Student: What surface does this minibinder cover?

Tutor: It lies across a beta sheet and the adjoining helices and loops of endoribonuclease YbeY, from a candidate division TA06 bacterium. The surface mixes nonpolar patches with charged side chains. Structures and outcomes alike are inferred from computed predictions, not measured.

Student: The target sequence is: MEIYVKGLPEKCGVKPGDVKQIARHVLTKEEVDCELAVIFVDDAAMSDLNHQYTKREGTTDVLAFSAREGKDSEYSGHVLGDVFVSLDRAREQAKELGHSFRRELLFLVLHGLLHLLGYDHKSMPKKIERLEKELAILPIRNKSRSRRKM

The 93-residue starting binder is: GFSVTYRETDVLREFTIESDLGFQFFAMVFDDDDDDDDDRRKRLRLKQRRVDDDDPGPVSIVFSAPLPADVTVAEALAFALRQARAVEARLRQ

This is the structural model for those sequences.
Amino acid sequence: MEIYVKGLPEKCGVKPGDVKQIARHVLTKEEVDCELAVIFVDDAAMSDLNHQYTKREGTTDVLAFSAREGKDSEYSGHVLGDVFVSLDRAREQAKELGHSFRRELLFLVLHGLLHLLGYDHKSMPKKIERLEKELAILPIRNKSRSRRKM
Amino acid sequence: GFSVTYRETDVLREFTIESDLGFQFFAMVFDDDDDDDDDRRKRLRLKQRRVDDDDPGPVSIVFSAPLPADVTVAEALAFALRQARAVEARLRQ
Repeated sequence: MEIYVKGLPEKCGVKPGDVKQIARHVLTKEEVDCELAVIFVDDAAMSDLNHQYTKREGTTDVLAFSAREGKDSEYSGHVLGDVFVSLDRAREQAKELGHSFRRELLFLVLHGLLHLLGYDHKSMPKKIERLEKELAILPIRNKSRSRRKM
Repeated sequence: GFSVTYRETDVLREFTIESDLGFQFFAMVFDDDDDDDDDRRKRLRLKQRRVDDDDPGPVSIVFSAPLPADVTVAEALAFALRQARAVEARLRQ
């Protein structure tokens, strides 16, 4: 399996190897041997991609494009797809949720990978939670509950 | 005929290729993982969709191949156009 990682800033707390490890774990669990790319961009680039590919306005945190999606696809090759992640949205969301930039960034990577594999929005939270525990790379769940204290 | 628009960011380069036969292609060219001097290979990913007047279809990947590290913008575009033409011919049947 070939996993390309592009656009990670230096010294952001996440290395390309971390992203590759997550992707290899997920793909091995799903019994998929493929090529994919995870590309980190700023909000300006993400807004352009979002408009170009989905016709929606503004930025988003993750865009995922599967090689098996589309009515007229004749692609039978090795590529699973591409995941784009906004660094700016990840920083903002980490602050809002009270957890690290690393945790939020890797959470978004997992989210994008599951999109490529065809998981819908309703099944993803449980799947991500299980994968986070298995990987032991991401901060532990319940930070939102802990902040409340009750 | 094809109509081409080019965009470049610090992480990727992309050609938007519009066909007069109802297809739109996106040829994305990107480097290896982290711009390390050790590996300078590039990759071209071609995506396409069918363009309806009212509602463009979903984007899907239709081609992927390595490119030489020293590929020029003009060479990458020429390669992308050849692949888009081949995809278009197959889809027209």

Each step modifies the template, meaning the best design so far. What is the expected outcome of the binder replacements Phe26Gln, Asp33Gly, Lys47Leu and Ile61Thr?

Tutor: Probably greatly diminished binding. In the template, Phe26 rests on target Gln52 and Tyr53, and Ile61 on target Ala67, Val79 and Gly81. Asp33 and Lys47 form salt bridges with target Lys20 and Asp82, respectively. The variant cannot be placed reliably on the target. Losing nonpolar bulk and two charge pairs may be too much, but no single replacement can be blamed.

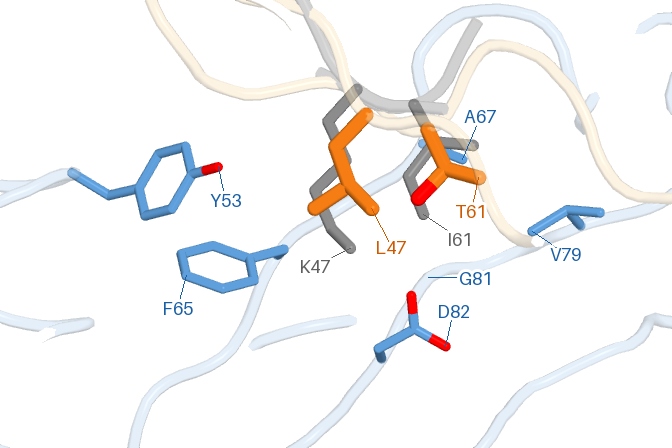
Ile61Thr and Lys47Leu near target Tyr53, Val79 and Asp82, with old side chains gray, new ones orange and target residues blue. Here and below, any dashes link polar atoms that lie close in one sampled model; some don't hold up in repeat predictions, and the text doesn't count them.

Student: How does the Arg45Asp variant bind compared with the template?

Tutor: It is predicted to bind about as well, so the template stays. Arg45, on the binder's fourth strand, pairs with target Glu35 and Asp82, whereas aspartate puts a like charge beside Asp82. The binder shifts and its Arg43 pairs with Asp82 instead, which may compensate.

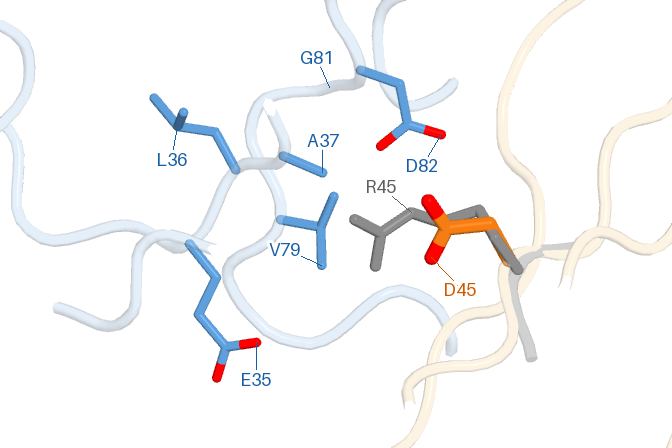
Arg45Asp near target Glu35, Val79 and Asp82.

Student: Can Arg43Lys, Arg45Ala, Arg49Val and Ser60Val be regarded as beneficial?

Tutor: No, they are predicted to be highly detrimental, and no reliable arrangement emerges. In the template, Arg43 engages target Tyr4 and Glu35, Arg45 bridges the two target acids, and Arg49 hydrogen-bonds to the backbone of target Gln52 and Tyr53. Ser60 only grazes the surface. Removing three arginines together plausibly strips away too many polar links.

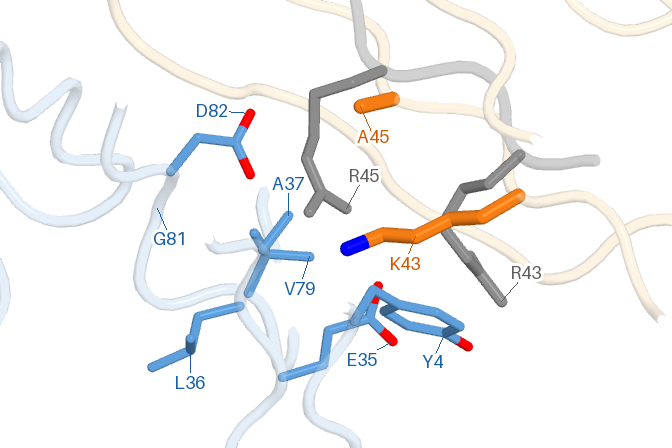
Arg43Lys and Arg45Ala near target Tyr4, Glu35 and Asp82.

Student: Could Leu12Phe with Ile61Gly boost affinity?

Tutor: Yes, a boost is predicted, and this becomes the template. In a binder loop, Leu12 only brushes target Ile39 and Phe84, while the larger phenylalanine settles against target Leu49. On the fifth strand, glycine gives up the packing of Ile61. The new ring contact may outweigh that loss, though neither replacement is tested alone.

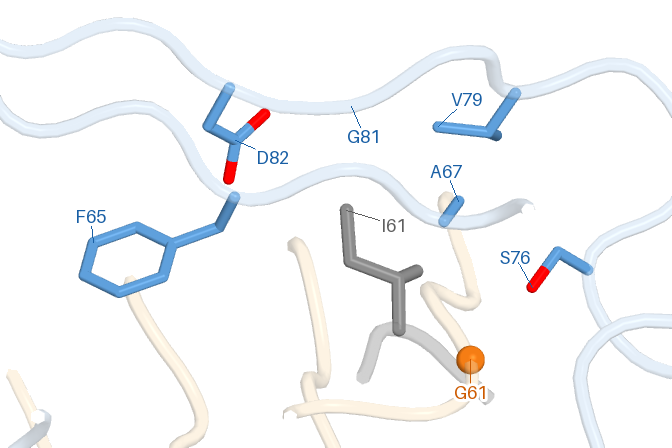
Ile61Gly near target Ala67, Ser76 and Val79.

Student: If the binder carried Glu14Phe and Arg50Gln, would binding get stronger?

Tutor: No, it is expected to weaken instead. On the second strand, Glu14 hydrogen-bonds to target Gln52 and Tyr53. Phenylalanine leans on target Leu49 and Tyr53 but cannot make those bonds. Gln50, meanwhile, loses the arginine's salt bridge to target Asp72. The added packing apparently does not repay the combined polar losses.

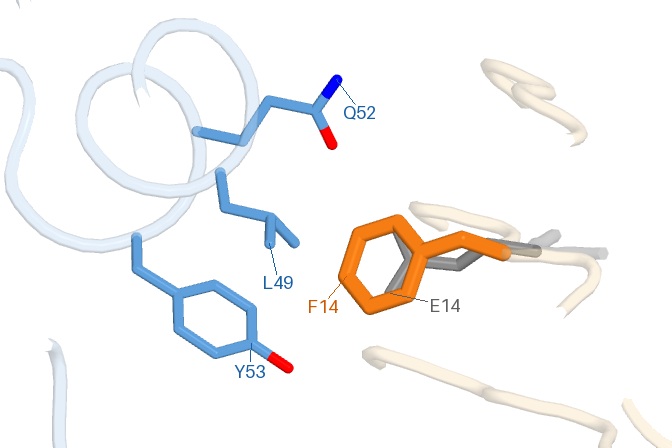
Glu14Phe near target Leu49, Gln52 and Tyr53.

Student: Would the binder bind better or worse after Ser64Val?

Tutor: Worse, according to the prediction. Ser64, on the fifth strand, hydrogen-bonds to target Glu35. Valine touches target Glu35 and Val79 but has no hydroxyl to offer the carboxylate, which suggests that this spot prefers a polar partner.

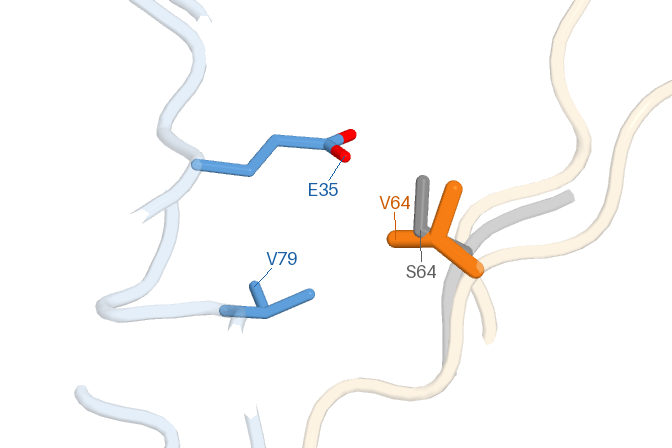
Ser64Val near target Glu35 and Val79.

Student: What is the expected outcome of Asp32Asn with Lys47Met?

Tutor: Probably diminished binding. Lys47, on the fourth strand, lays its chain against target Tyr53 and Phe65 and pairs its charge with target Asp82. Methionine keeps only the Tyr53 contact. Loop residue 32, previously without a steady partner, now touches target Tyr4. The lost lysine contacts seem the likelier cause, though the two effects are not separated.

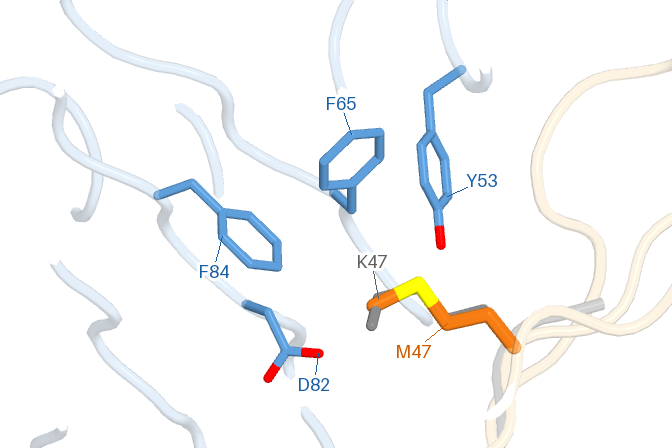
Lys47Met near target Tyr53, Phe65 and Asp82.

Student: How does Arg49Ile compare with the template?

Tutor: It is predicted to bind far more weakly. Both side chains touch target Tyr53 from the fourth strand, but isoleucine cannot hydrogen-bond to the backbone of target Gln52 and Tyr53. The binder shifts, and its Arg7 and Glu14 also lose bonds to that pair. Arg49 therefore seems to anchor this region, despite the like charge of target Lys55 nearby.

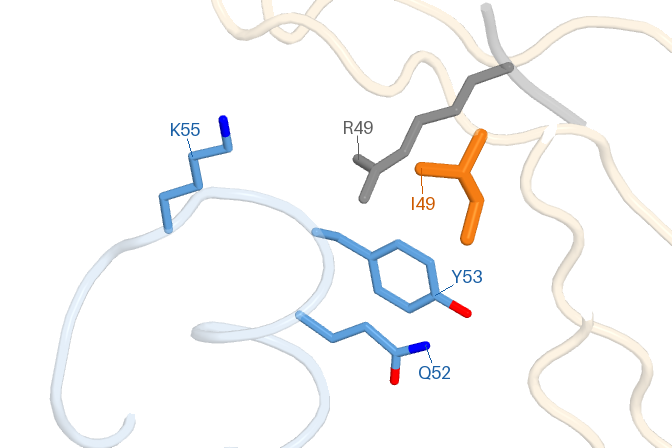
Arg49Ile near target Gln52, Tyr53 and Lys55.

Student: Is Val11Gln beneficial for engaging the target?

Tutor: No, it is modelled as detrimental. Val11, in a binder loop, fits against target Lys6 and Gly7, while glutamine only skims target Gly7 and Phe40. A compact nonpolar side chain seems to suit this spot better than a flexible polar one.

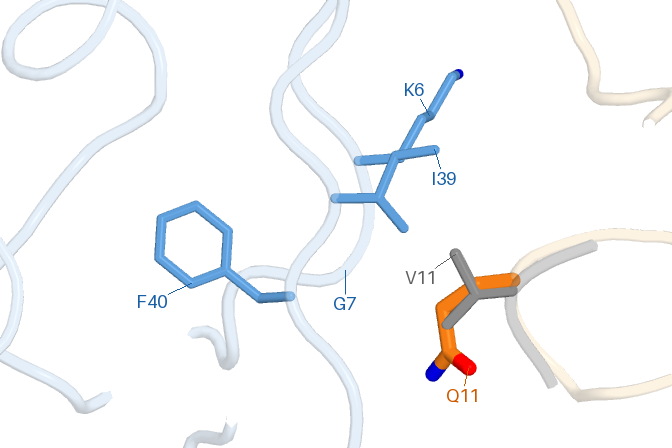
Val11Gln near target Lys6, Gly7 and Phe40.

Student: Could Arg43Ile, Gln48Phe, Arg90Asn and Leu91Glu boost affinity?

Tutor: No, predicted binding stays about level, and the template is unchanged. Ile43 still touches target Tyr4 but loses the hydrogen bond, while Phe48 gains packing against target Asp72 and Tyr75. On the binder's helix, Asn90 adds a hydrogen bond to Tyr75, but Glu91 trades packing for a like charge near Asp72. Gains and losses may cancel.

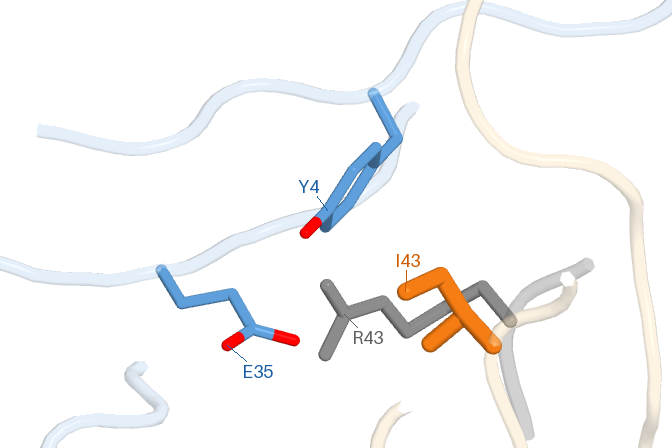
Arg43Ile near target Tyr4 and Glu35.

Student: With Phe30Tyr and Arg45Tyr, would binding get stronger?

Tutor: No, it is predicted to weaken. On the third strand, residue 30 keeps target Lys6 and Ile39 but exchanges target Tyr4 for Ala37. Tyr45 lies against target Val79, Gly81 and Asp82, without the arginine's salt bridges. Those lost bridges or poorly accommodated hydroxyls could contribute, but the contacts do not settle it.

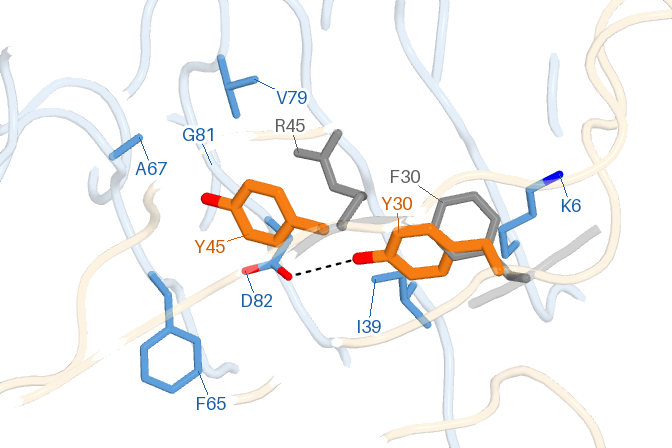
Arg45Tyr and Phe30Tyr near target Lys6, Ile39, Val79 and Asp82.

Student: Would binding be better or worse after Gly61Thr?

Tutor: Better, the prediction says, and this becomes the template. Glycine hardly reaches the target, whereas threonine nestles against target Val79 and hydrogen-bonds to target Asp82. Its methyl and hydroxyl appear well matched to a nonpolar patch beside an acid. Thr61 also appears in the unfavorable first step, so a group's result need not describe each member.

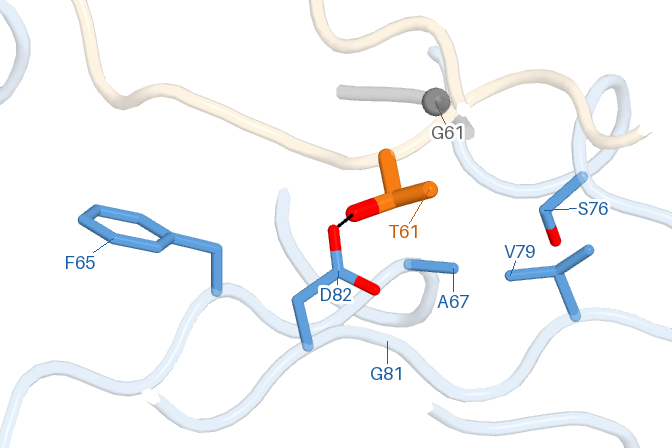
Gly61Thr near target Phe65, Val79 and Asp82.

Student: What outcome is expected from Phe30Tyr with Arg43Val?

Tutor: Probably diminished binding. Valine still touches target Tyr4 but loses the arginine's hydrogen bond to it and the salt bridge to target Glu35. Tyr30 exchanges target Lys6 for Ala37. Both steps containing Phe30Tyr fare worse, which casts suspicion on it, although each also removes an arginine.

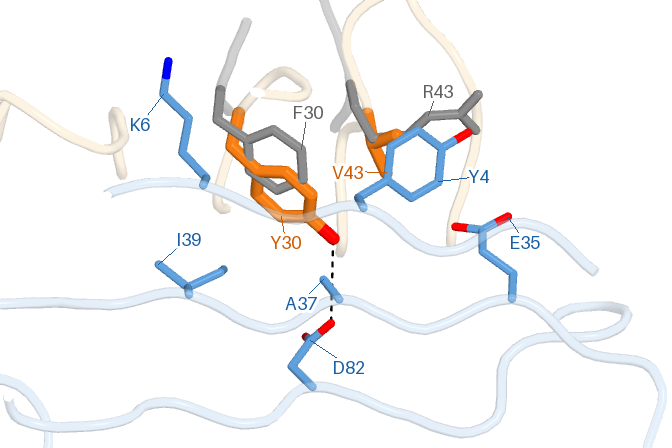
Phe30Tyr and Arg43Val near target Tyr4, Lys6, Glu35 and Ala37.

Student: How does a variant with Arg43Thr, Lys47Met, Ser60Asp and Arg90His compare?

Tutor: It is predicted to bind far more weakly than the template. Thr43 scarcely reaches target Tyr4 and Glu35, and Met47 loses target Phe84 and the Asp82 salt bridge. Asp60 gains contact with target Arg68, and His90 stays on target Tyr75. Losing charge pairs with both target acids is a plausible explanation.

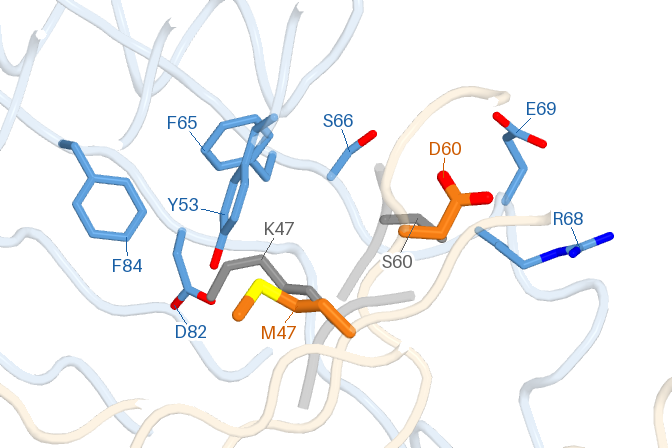
Lys47Met and Ser60Asp near target Tyr53, Arg68 and Asp82.

Student: Can Arg43His, Arg45Phe, Asp55Ile and Val71Ala be considered beneficial?

Tutor: Yes, they are predicted to be beneficial, and all four enter the template. Phe45 spreads across target Tyr4, Leu36, Ala37, Val79 and Asp82, while His43 stays against Tyr4. Both arginines' salt bridges disappear, but binder Lys47 still pairs with Asp82. Binder positions 55 and 71 have no steady target contact before or after. Broad packing by the phenylalanine may explain the gain, though it is not isolated.

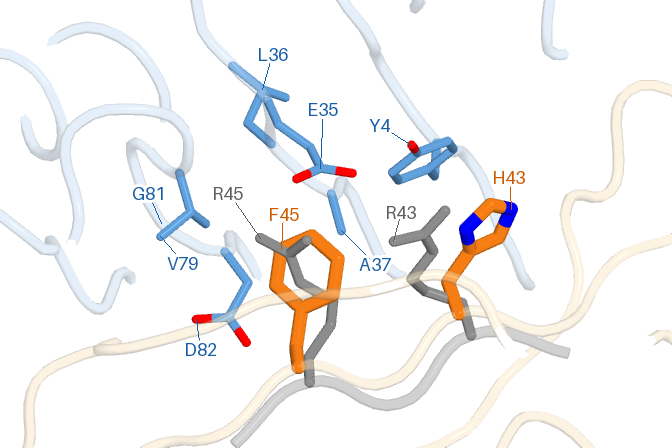
Arg45Phe and Arg43His near target Tyr4, Leu36, Ala37 and Val79.

Student: Could Arg49Trp with Arg90Leu boost affinity?

Tutor: No, predicted binding drops sharply, and the variant has no dependable placement. In the template, Arg49 bonds to the backbone of target Gln52 and Tyr53, and Arg90 rests on target Tyr75. A bulky tryptophan probably cannot reproduce those bonds, consistent with Arg49Ile, although Leu90 may contribute.

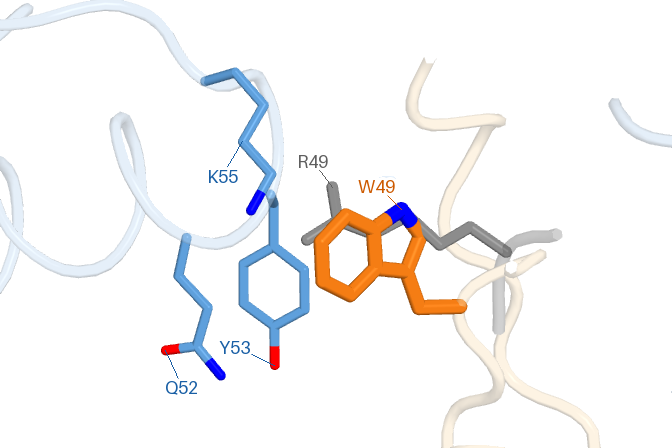
Arg49Trp near target Gln52, Tyr53 and Lys55.

Student: If the binder carried Ser60Thr, would binding strengthen?

Tutor: No, it is expected to stay about the same, so serine remains. From the fifth strand, Ser60 grazes target Ser66 and Gly70, while threonine rests against target Glu69. That extra contact apparently adds little.

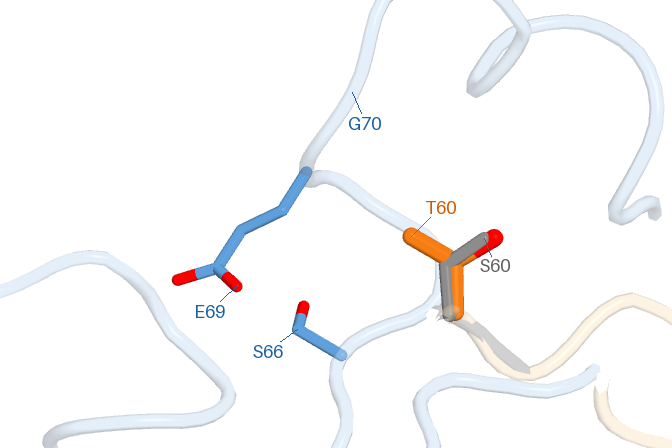
Ser60Thr near target Ser66, Glu69 and Gly70.

Student: Would the binder do better or worse after Phe23Tyr and Phe79Val?

Tutor: Neither, as predicted binding is similar, and the template stays. Position 23 on its third strand and position 79 on its helix make no steady target contact in either form, which may explain the indifference.

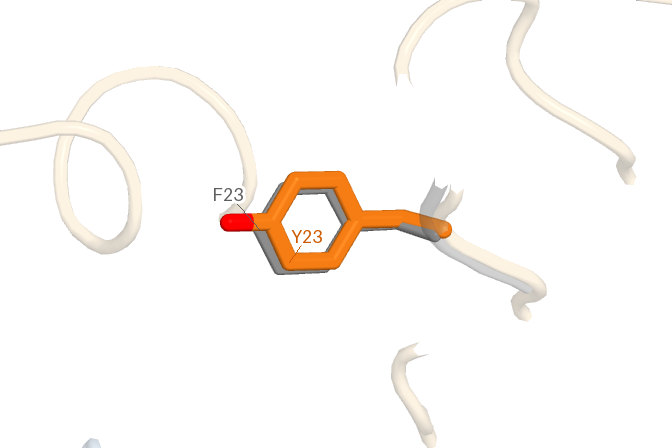
Phe23Tyr, with no target residue close enough to be drawn.

Student: Which design is best overall?

Tutor: The one carrying Leu12Phe, Arg43His, Arg45Phe, Asp55Ile, Ile61Thr (by way of glycine) and Val71Ala. It is predicted to bind far better than the starting binder, with a confidently modelled interface.

Its sequence is: GFSVTYRETDVFREFTIESDLGFQFFAMVFDDDDDDDDDRRKHLFLKQRRVDDDIPGPVSTVFSAPLPADATVAEALAFALRQARAVEARLRQ

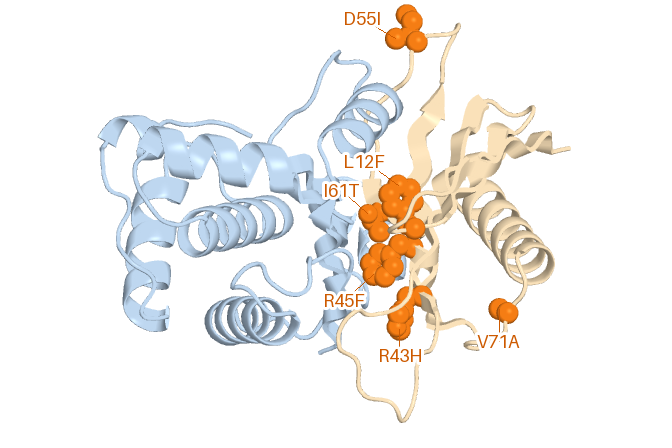
The whole final complex, with the target pale blue, the binder pale orange and side chains that differ from the start as orange spheres.

Student: What does this target want from a binder?

Tutor: The predictions favor nonpolar packing held in place by specific polar bonds. Single replacements give the clearest evidence: arginine at binder position 49 for the backbone of target Gln52 and Tyr53, threonine at 61 for target Val79 and Asp82, serine at 64 for target Glu35, and compact valine at 11 against target Lys6 and Gly7.

More tentatively, grouped replacements favor lysine at 47 for target Asp82, glutamate at 14 for target Tyr53, and phenylalanines at 12, 30 and 45 to cover target Leu49 and the sheet around Ala37, Ile39 and Val79. Binder position 43 can do without arginine in some combinations that keep it against target Tyr4.

The predictions argue against swapping the polar side chains at binder positions 49 and 64, and probably 14 and 47, for nonpolar ones. They also disfavor glutamine at 11, and perhaps tyrosine at 30. Added packing looks most useful when those polar anchors stay in place.